The starting design is a 64-residue minibinder against a serine carboxypeptidase from Neoptera.

Target: MHRILILDTLYTQVEAFLADDLQRSVAPWLVEVANNYRLLLYSGQLDIIVAYPLTLNMLKNLEFKDAKEYRKAKRKIWYIGNQPAGYSKSAGNFTEVLVRDAGHIVPYDQPKWAEDLISRFTRNKSF

Starting design: MLELRLRFYYFEGDKQIAFVRVEVTPKDAEIQYDSNDDKDSKEFLKIVKKFLKIIKKVLKKAEK

Here is the predicted structure of the unmutated complex.
Amino acid sequence: MHRILILDTLYTQVEAFLADDLQRSVAPWLVEVANNYRLLLYSGQLDIIVAYPLTLNMLKNLEFKDAKEYRKAKRKIWYIGNQPAGYSKSAGNFTEVLVRDAGHIVPYDQPKWAEDLISRFTRNKSF
Amino acid sequence: MLELRLRFYYFEGDKQIAFVRVEVTPKDAEIQYDSNDDKDSKEFLKIVKKFLKIIKKVLKKAEK
């Protein structure tokens, strides 16, 4: 069976001057994880503490085995039934998901949608 | 104030093997570990420990 790691966003409440240092320090660790695990990163759309554009900027610069494919991949709308639950972008073993209408603690704000994203990823289903 | 919260979920296939919640504040660090399986999770713990070392270094650097 494949080893799977699911991770919410790395940053919660940090001062702006520390956010860059945290991203730089964690980057090599995240590369190791992305190269050796099926990795899902998810974040909430309404997260005012860690803005999604900062996460996107980090991912653009991350050099892992699926990075070229990831940068070319299309962002897709993830549906549960007829309802848009968020957006996904996948390449090889790496998937990034933005959960609609969720703040910093995604499983608290959208428990059913969190269960769906985990179930899809662990069962290797598309979003 | 510096505060970091994140969650790690580790699966083999569709079975959750382990869960780690990390909460770090200027005063202390709290780590909660929960394993649902007696099977080997040593590799997962190595990955989490590496992460914690990185975070400790960054937080010490930011210390007043």

The binder's first strand pairs with the target strand at I4 and I6, while its helix lies along the target's L18, L22, V26 and W29. All structures here are computed, and every effect on binding reflects how a prediction model scores the interface, with nothing measured. Each design is compared with the parent, the best design so far.

## F11L + A62I

Binder F11 pairs its backbone with target I4 and rests its ring against I4, I6, I118 and T122, while A62, on the helix, touches target L18. The design is predicted to bind far more weakly, and the model cannot place it reliably. Leucine may underfill the ring's hydrophobic site, or isoleucine may crowd L18.

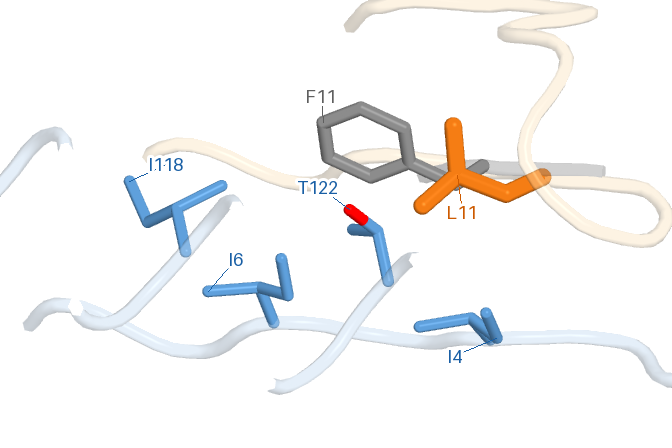
F11L beside target I4, I6, I118 and T122, with the old side chain gray, the new one orange and target residues blue. These views use one predicted model apiece and draw its polar contacts as dashes; some don't hold up in repeat predictions, and the text doesn't count them.

## D14S

Binder D14, in a loop, forms a salt bridge with target R123. Serine leaves predicted binding about the same, and the parent stays. It only grazes T122 and R123, which suggests that the charge pair is dispensable.

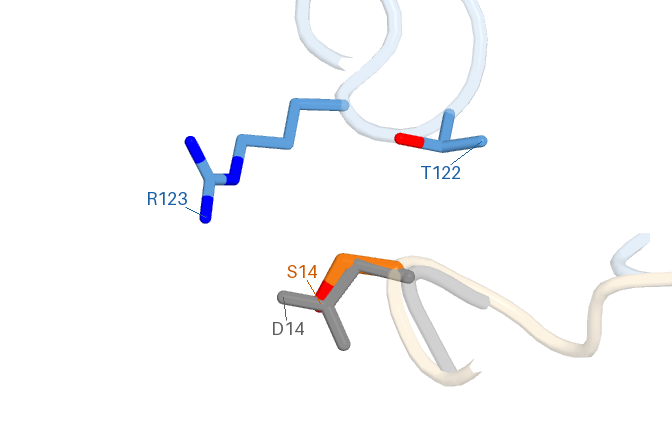
D14S with target T122 and R123.

## L6P

Binder L6, just before the first strand, brushes target residues L7 through L10. The design outperforms in silico and becomes the parent. Proline only skims target D8; binder Y9 gains target I118, while binder L2 and F8 lose target L18 and L5, respectively. Proline restricts the backbone, so it may help by steadying the entry to the strand.

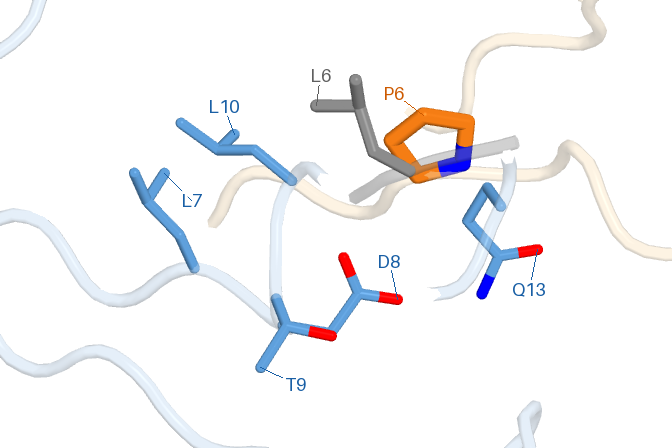
L6P with target L7, D8, T9, L10 and Q13.

## L2R

In this parent, binder L2 lies in the N-terminal loop without a lasting target contact. Arginine is computed to be unfavorable. It finds no stable partner either, so the contacts leave the loss unexplained.

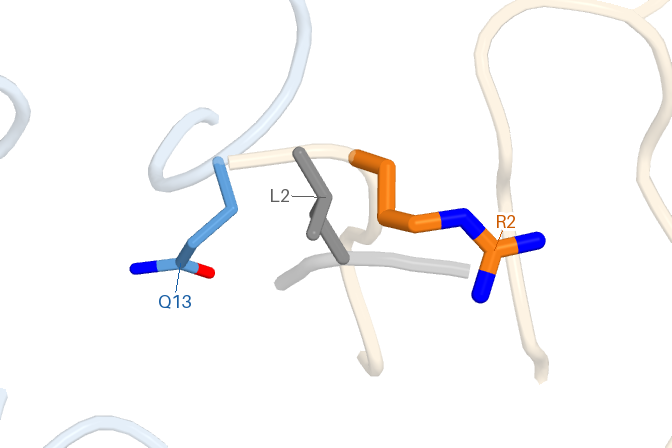
L2R near target Q13, with the old binder overlaid on the new pose.

## L2M + F11L

Binder L2 has no regular partner, whereas F11 sits against target I4, I6, I118 and T122. The pair is far inferior by the score and yields no trustworthy binding pose. Both designs containing F11L fare this way, which implicates the missing ring, although that change is not tested alone.

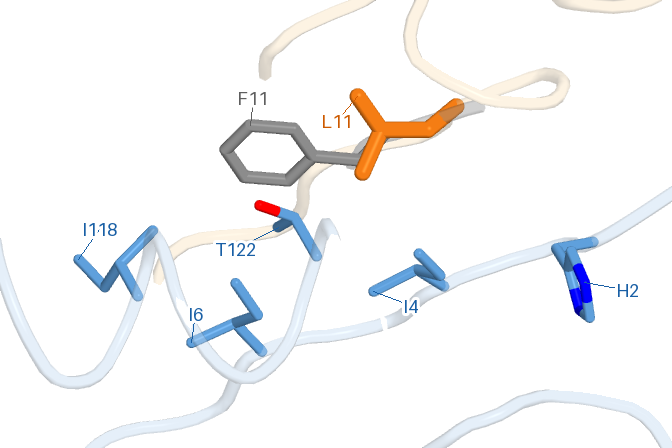
F11L with target H2, I4, I6, I118 and T122.

## Y10L + D14G

Binder Y10, on the strand, lies against target R3 and Y37; D14 touches target T122 and pairs with R123. The design underperforms in silico. Leucine keeps R3 but loses Y37, glycine hardly reaches T122, and binder G13 loses its backbone hydrogen bond to target H2. Since serine was tolerated at 14, the lost aromatic contact is a plausible cause, but glycine could also loosen the loop.

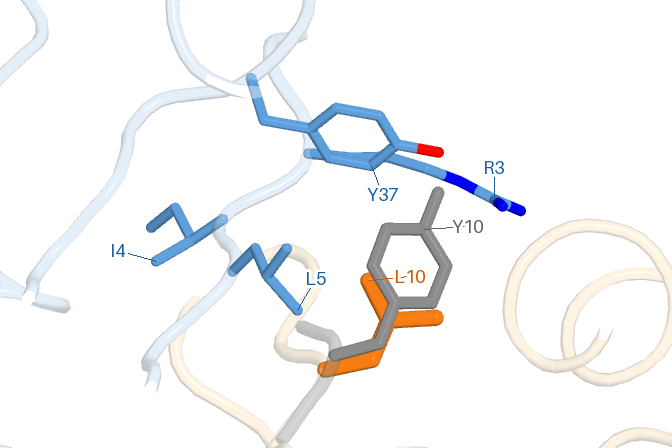
Y10L with target R3, I4, L5 and Y37.

## D14W

This change replaces the binder aspartate that meets target T122 and R123. It is predicted to diminish binding sharply. Tryptophan leans on R123, the binder moves, and its G13 lets go of target H2. Given the neutral result for serine, bulk is a likelier problem than lost charge.

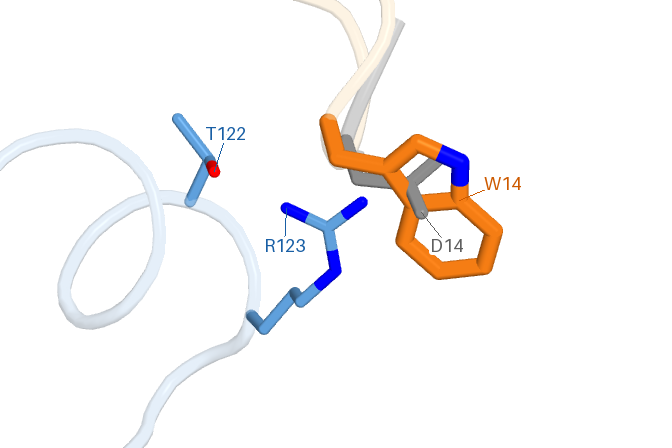
D14W with target T122 and R123.

## F51N

Binder F51 projects from the helix onto target L10, V26 and W29. The design is predicted to bind much more weakly, with no dependable placement on the target. A small polar amide probably cannot cover this hydrophobic patch, and burying it would cost hydrogen bonds to water.

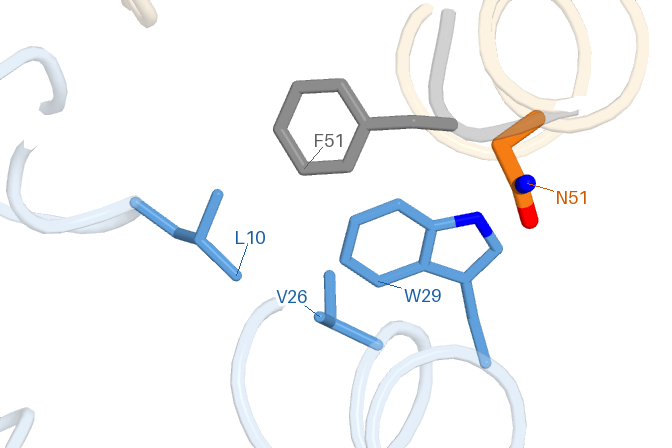
F51N overlaid on the parent's pose, with target L10, V26 and W29.

## E3Q

Binder E3, in the N-terminal loop, lightly touches target T12 and Q13. Glutamine is inferior by the score. It grazes target T12 and H104, while binder L4 gains target L10 and binder F8 regains target L5. These contacts do not account for the decline.

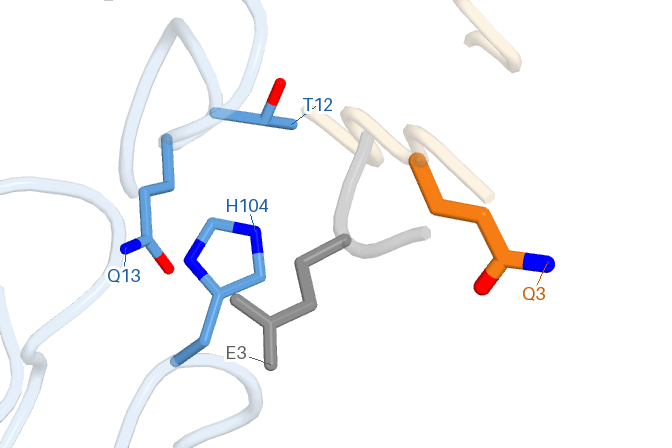
E3Q with target T12, Q13 and H104.

## G13A

Binder G13, just past the strand, makes a backbone hydrogen bond with target H2. Alanine is predicted to diminish binding. That bond disappears and the binder settles differently: its V20 and V22 now pair with the backbone of target D8, while its F8 and Y10 lose target W29 and R3. The loop may need a backbone shape that glycine adopts more easily.

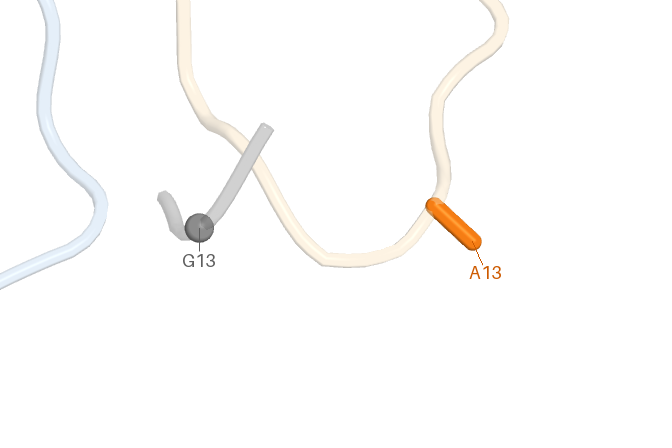
G13A with the old binder overlaid on the new pose, and no target residue near enough to draw.

## Y9S + G13L

Binder Y9 pairs its backbone with target I6 and lays its ring against I6 and I118, while G13 bonds to target H2. The combination is computed to be strongly unfavorable, and no reliable complex emerges. Serine removes hydrophobic cover and leucine may strain the loop; their effects cannot be separated.

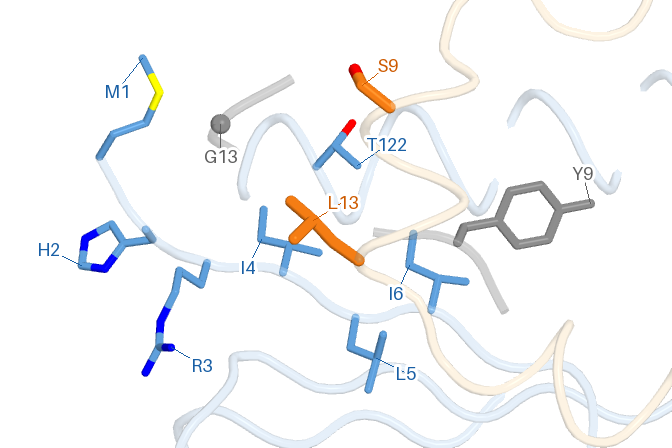
Y9S + G13L overlaid on the parent's pose, with target M1 through I6 and T122.

## L59W

Binder L59, on the helix, makes no consistent contact with the target. The design is predicted to bind more weakly, even though tryptophan reaches target L18. The large ring may disturb how the helix sits, at a cost that the added contact does not repay.

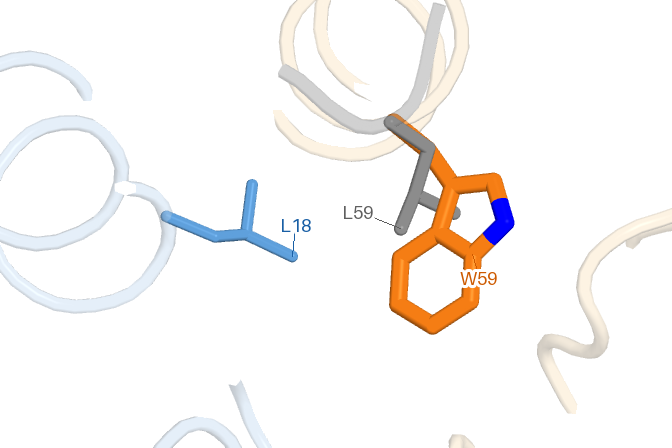
L59W with target L18.

## L2A

This change shortens binder L2, which has no settled target partner. The design underperforms in silico. Alanine skims target T12, Q13 and I49, and binder Y9 loses target I118. With arginine also unfavorable, leucine may have an indirect role that its contacts do not reveal.

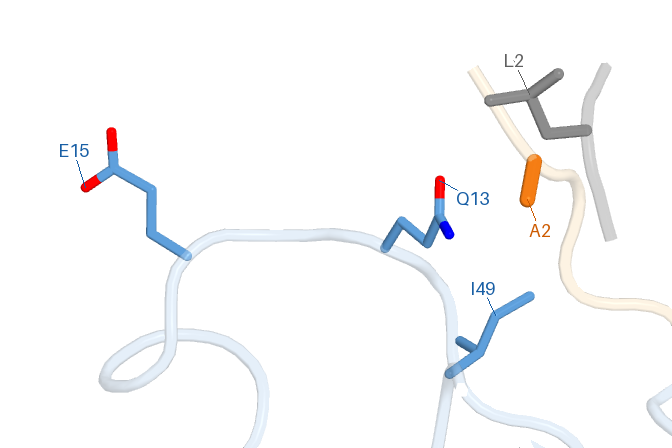
L2A with target Q13, E15 and I49.

## Y9E + I47L

Binder Y9 covers target I6 and I118; I47, on the helix, touches target W29 and Y37 and has a backbone-mediated hydrogen bond with W29. The design is inferior by the score. Glutamate keeps the backbone pairing with I6 but loses both side-chain contacts, and binder R7 loses its backbone bond to target D8. Leucine adds target E32 and V33. A charge on the hydrophobic I6 and I118 surface is the likelier liability.

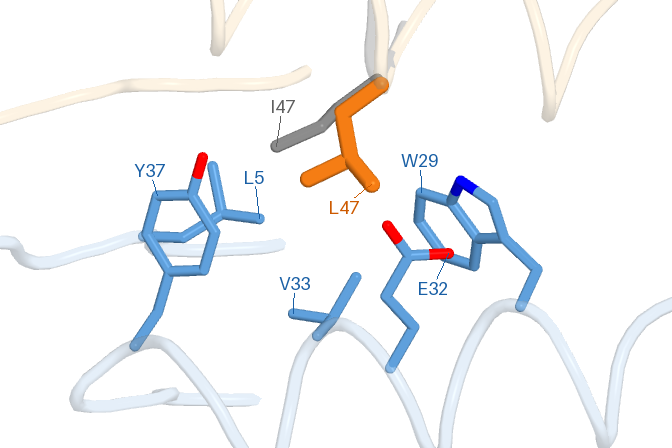
I47L with target L5, W29, E32, V33 and Y37.

## L52A

Binder L52 sits on the helix without engaging the target. Alanine is predicted to boost binding, and this design becomes the parent. It makes no lasting contact itself, but binder L4 now reaches target L22. Alanine favors helices, and its smaller size may let the binder settle differently, so the benefit is probably indirect.

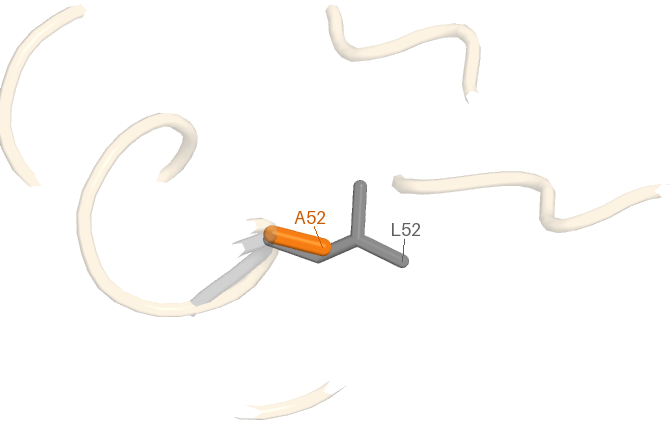
L52A, with no target residue near enough to draw.

## R5M + R7M

Binder R5 has no regular partner, while R7 forms a backbone hydrogen bond and a salt bridge with target D8 and touches I105. The pair is computed to be unfavorable. Binder M5 merely brushes target Q13, and M7 makes only glancing contacts around D8. Losing the interactions with D8 is a reasonable explanation, though neither change is isolated.

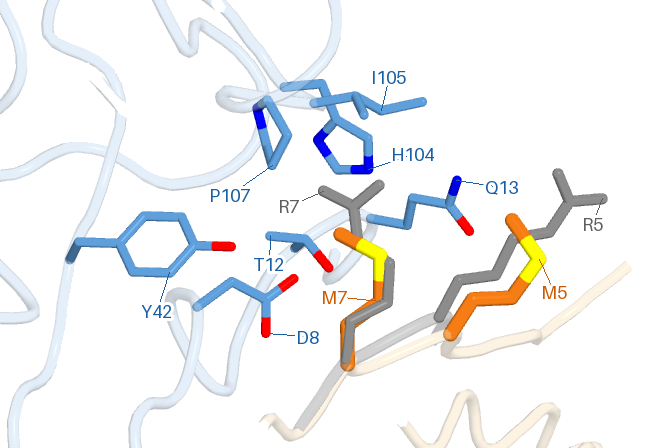
R5M + R7M with target D8, T12, Q13, Y42, H104, I105 and P107.

## L4E + Y10L

Binder L4, in the N-terminal loop, touches target L22, and Y10 lies against target R3 and Y37. The design underperforms by a wide margin in silico. Glutamate leaves L22 to hydrogen-bond with target H104, and leucine again loses Y37. The binder repositions, giving up contacts with target H2, I105 and I118. A charge at 4 may draw the loop off its hydrophobic site, but Y10L could share the blame.

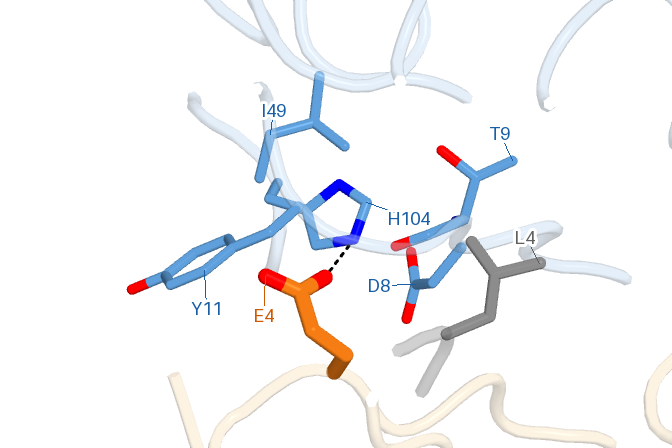
L4E with target D8, T9, Y11, I49 and H104, with the old binder overlaid on the new pose.

## L4M + I47L

Binder L4 rests against target L22, and I47 against target W29 and Y37. The design is predicted to bind more tightly and becomes the parent. Methionine, long and flexible, spans target L10, V14 and L22. Leucine keeps the hydrogen bond with W29 and trades side-chain contact there for E32 and V33, retaining Y37; binder R7 loses target I105. Wider hydrophobic coverage probably helps, but neither change can be credited alone.

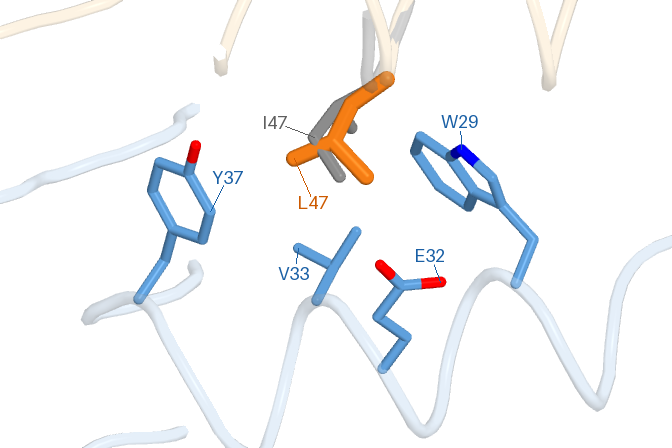
I47L with target W29, E32, V33 and Y37.

## What the target wants

The best design carries L4M + L6P + I47L + L52A. It is far superior to the start by the score, and its interface is predicted with confidence.

Final design: MLEMRPRFYYFEGDKQIAFVRVEVTPKDAEIQYDSNDDKDSKEFLKLVKKFAKIIKKVLKKAEK

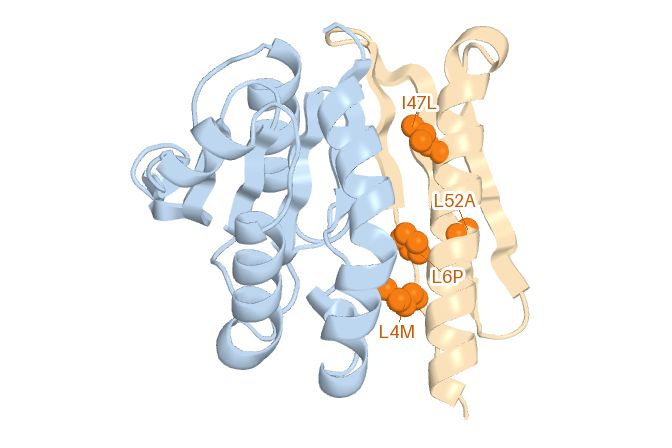
The final complex, with the target pale blue, the binder pale orange and the changed side chains as orange spheres.

The predictions favor a binder strand that pairs with target I4 and I6 and presents aromatic rings: Y9 toward I6 and I118, Y10 toward R3 and Y37, and F11 toward I4, I6, I118 and T122. The evidence for these rings comes from paired changes. Around the strand, the preferred residues are proline at 6, glycine at 13, and aspartate or serine at 14.

On the helix, the predictions favor F51 against target L10, V26 and W29, with alanine at neighboring position 52. Methionine at binder position 4 and leucine at 47 together extend the hydrophobic coverage. Binder F8, I54 and V58 add nonpolar contacts, and E43, K50 and K61 form salt bridges with target R3, E32 and D21, though none of these six is tested.

The computed results argue against polar or charged residues at binder positions 4, 9 and 51, tryptophan at 14 or 59, and replacing G13. They also favor keeping L2 and E3, despite their sparse contacts.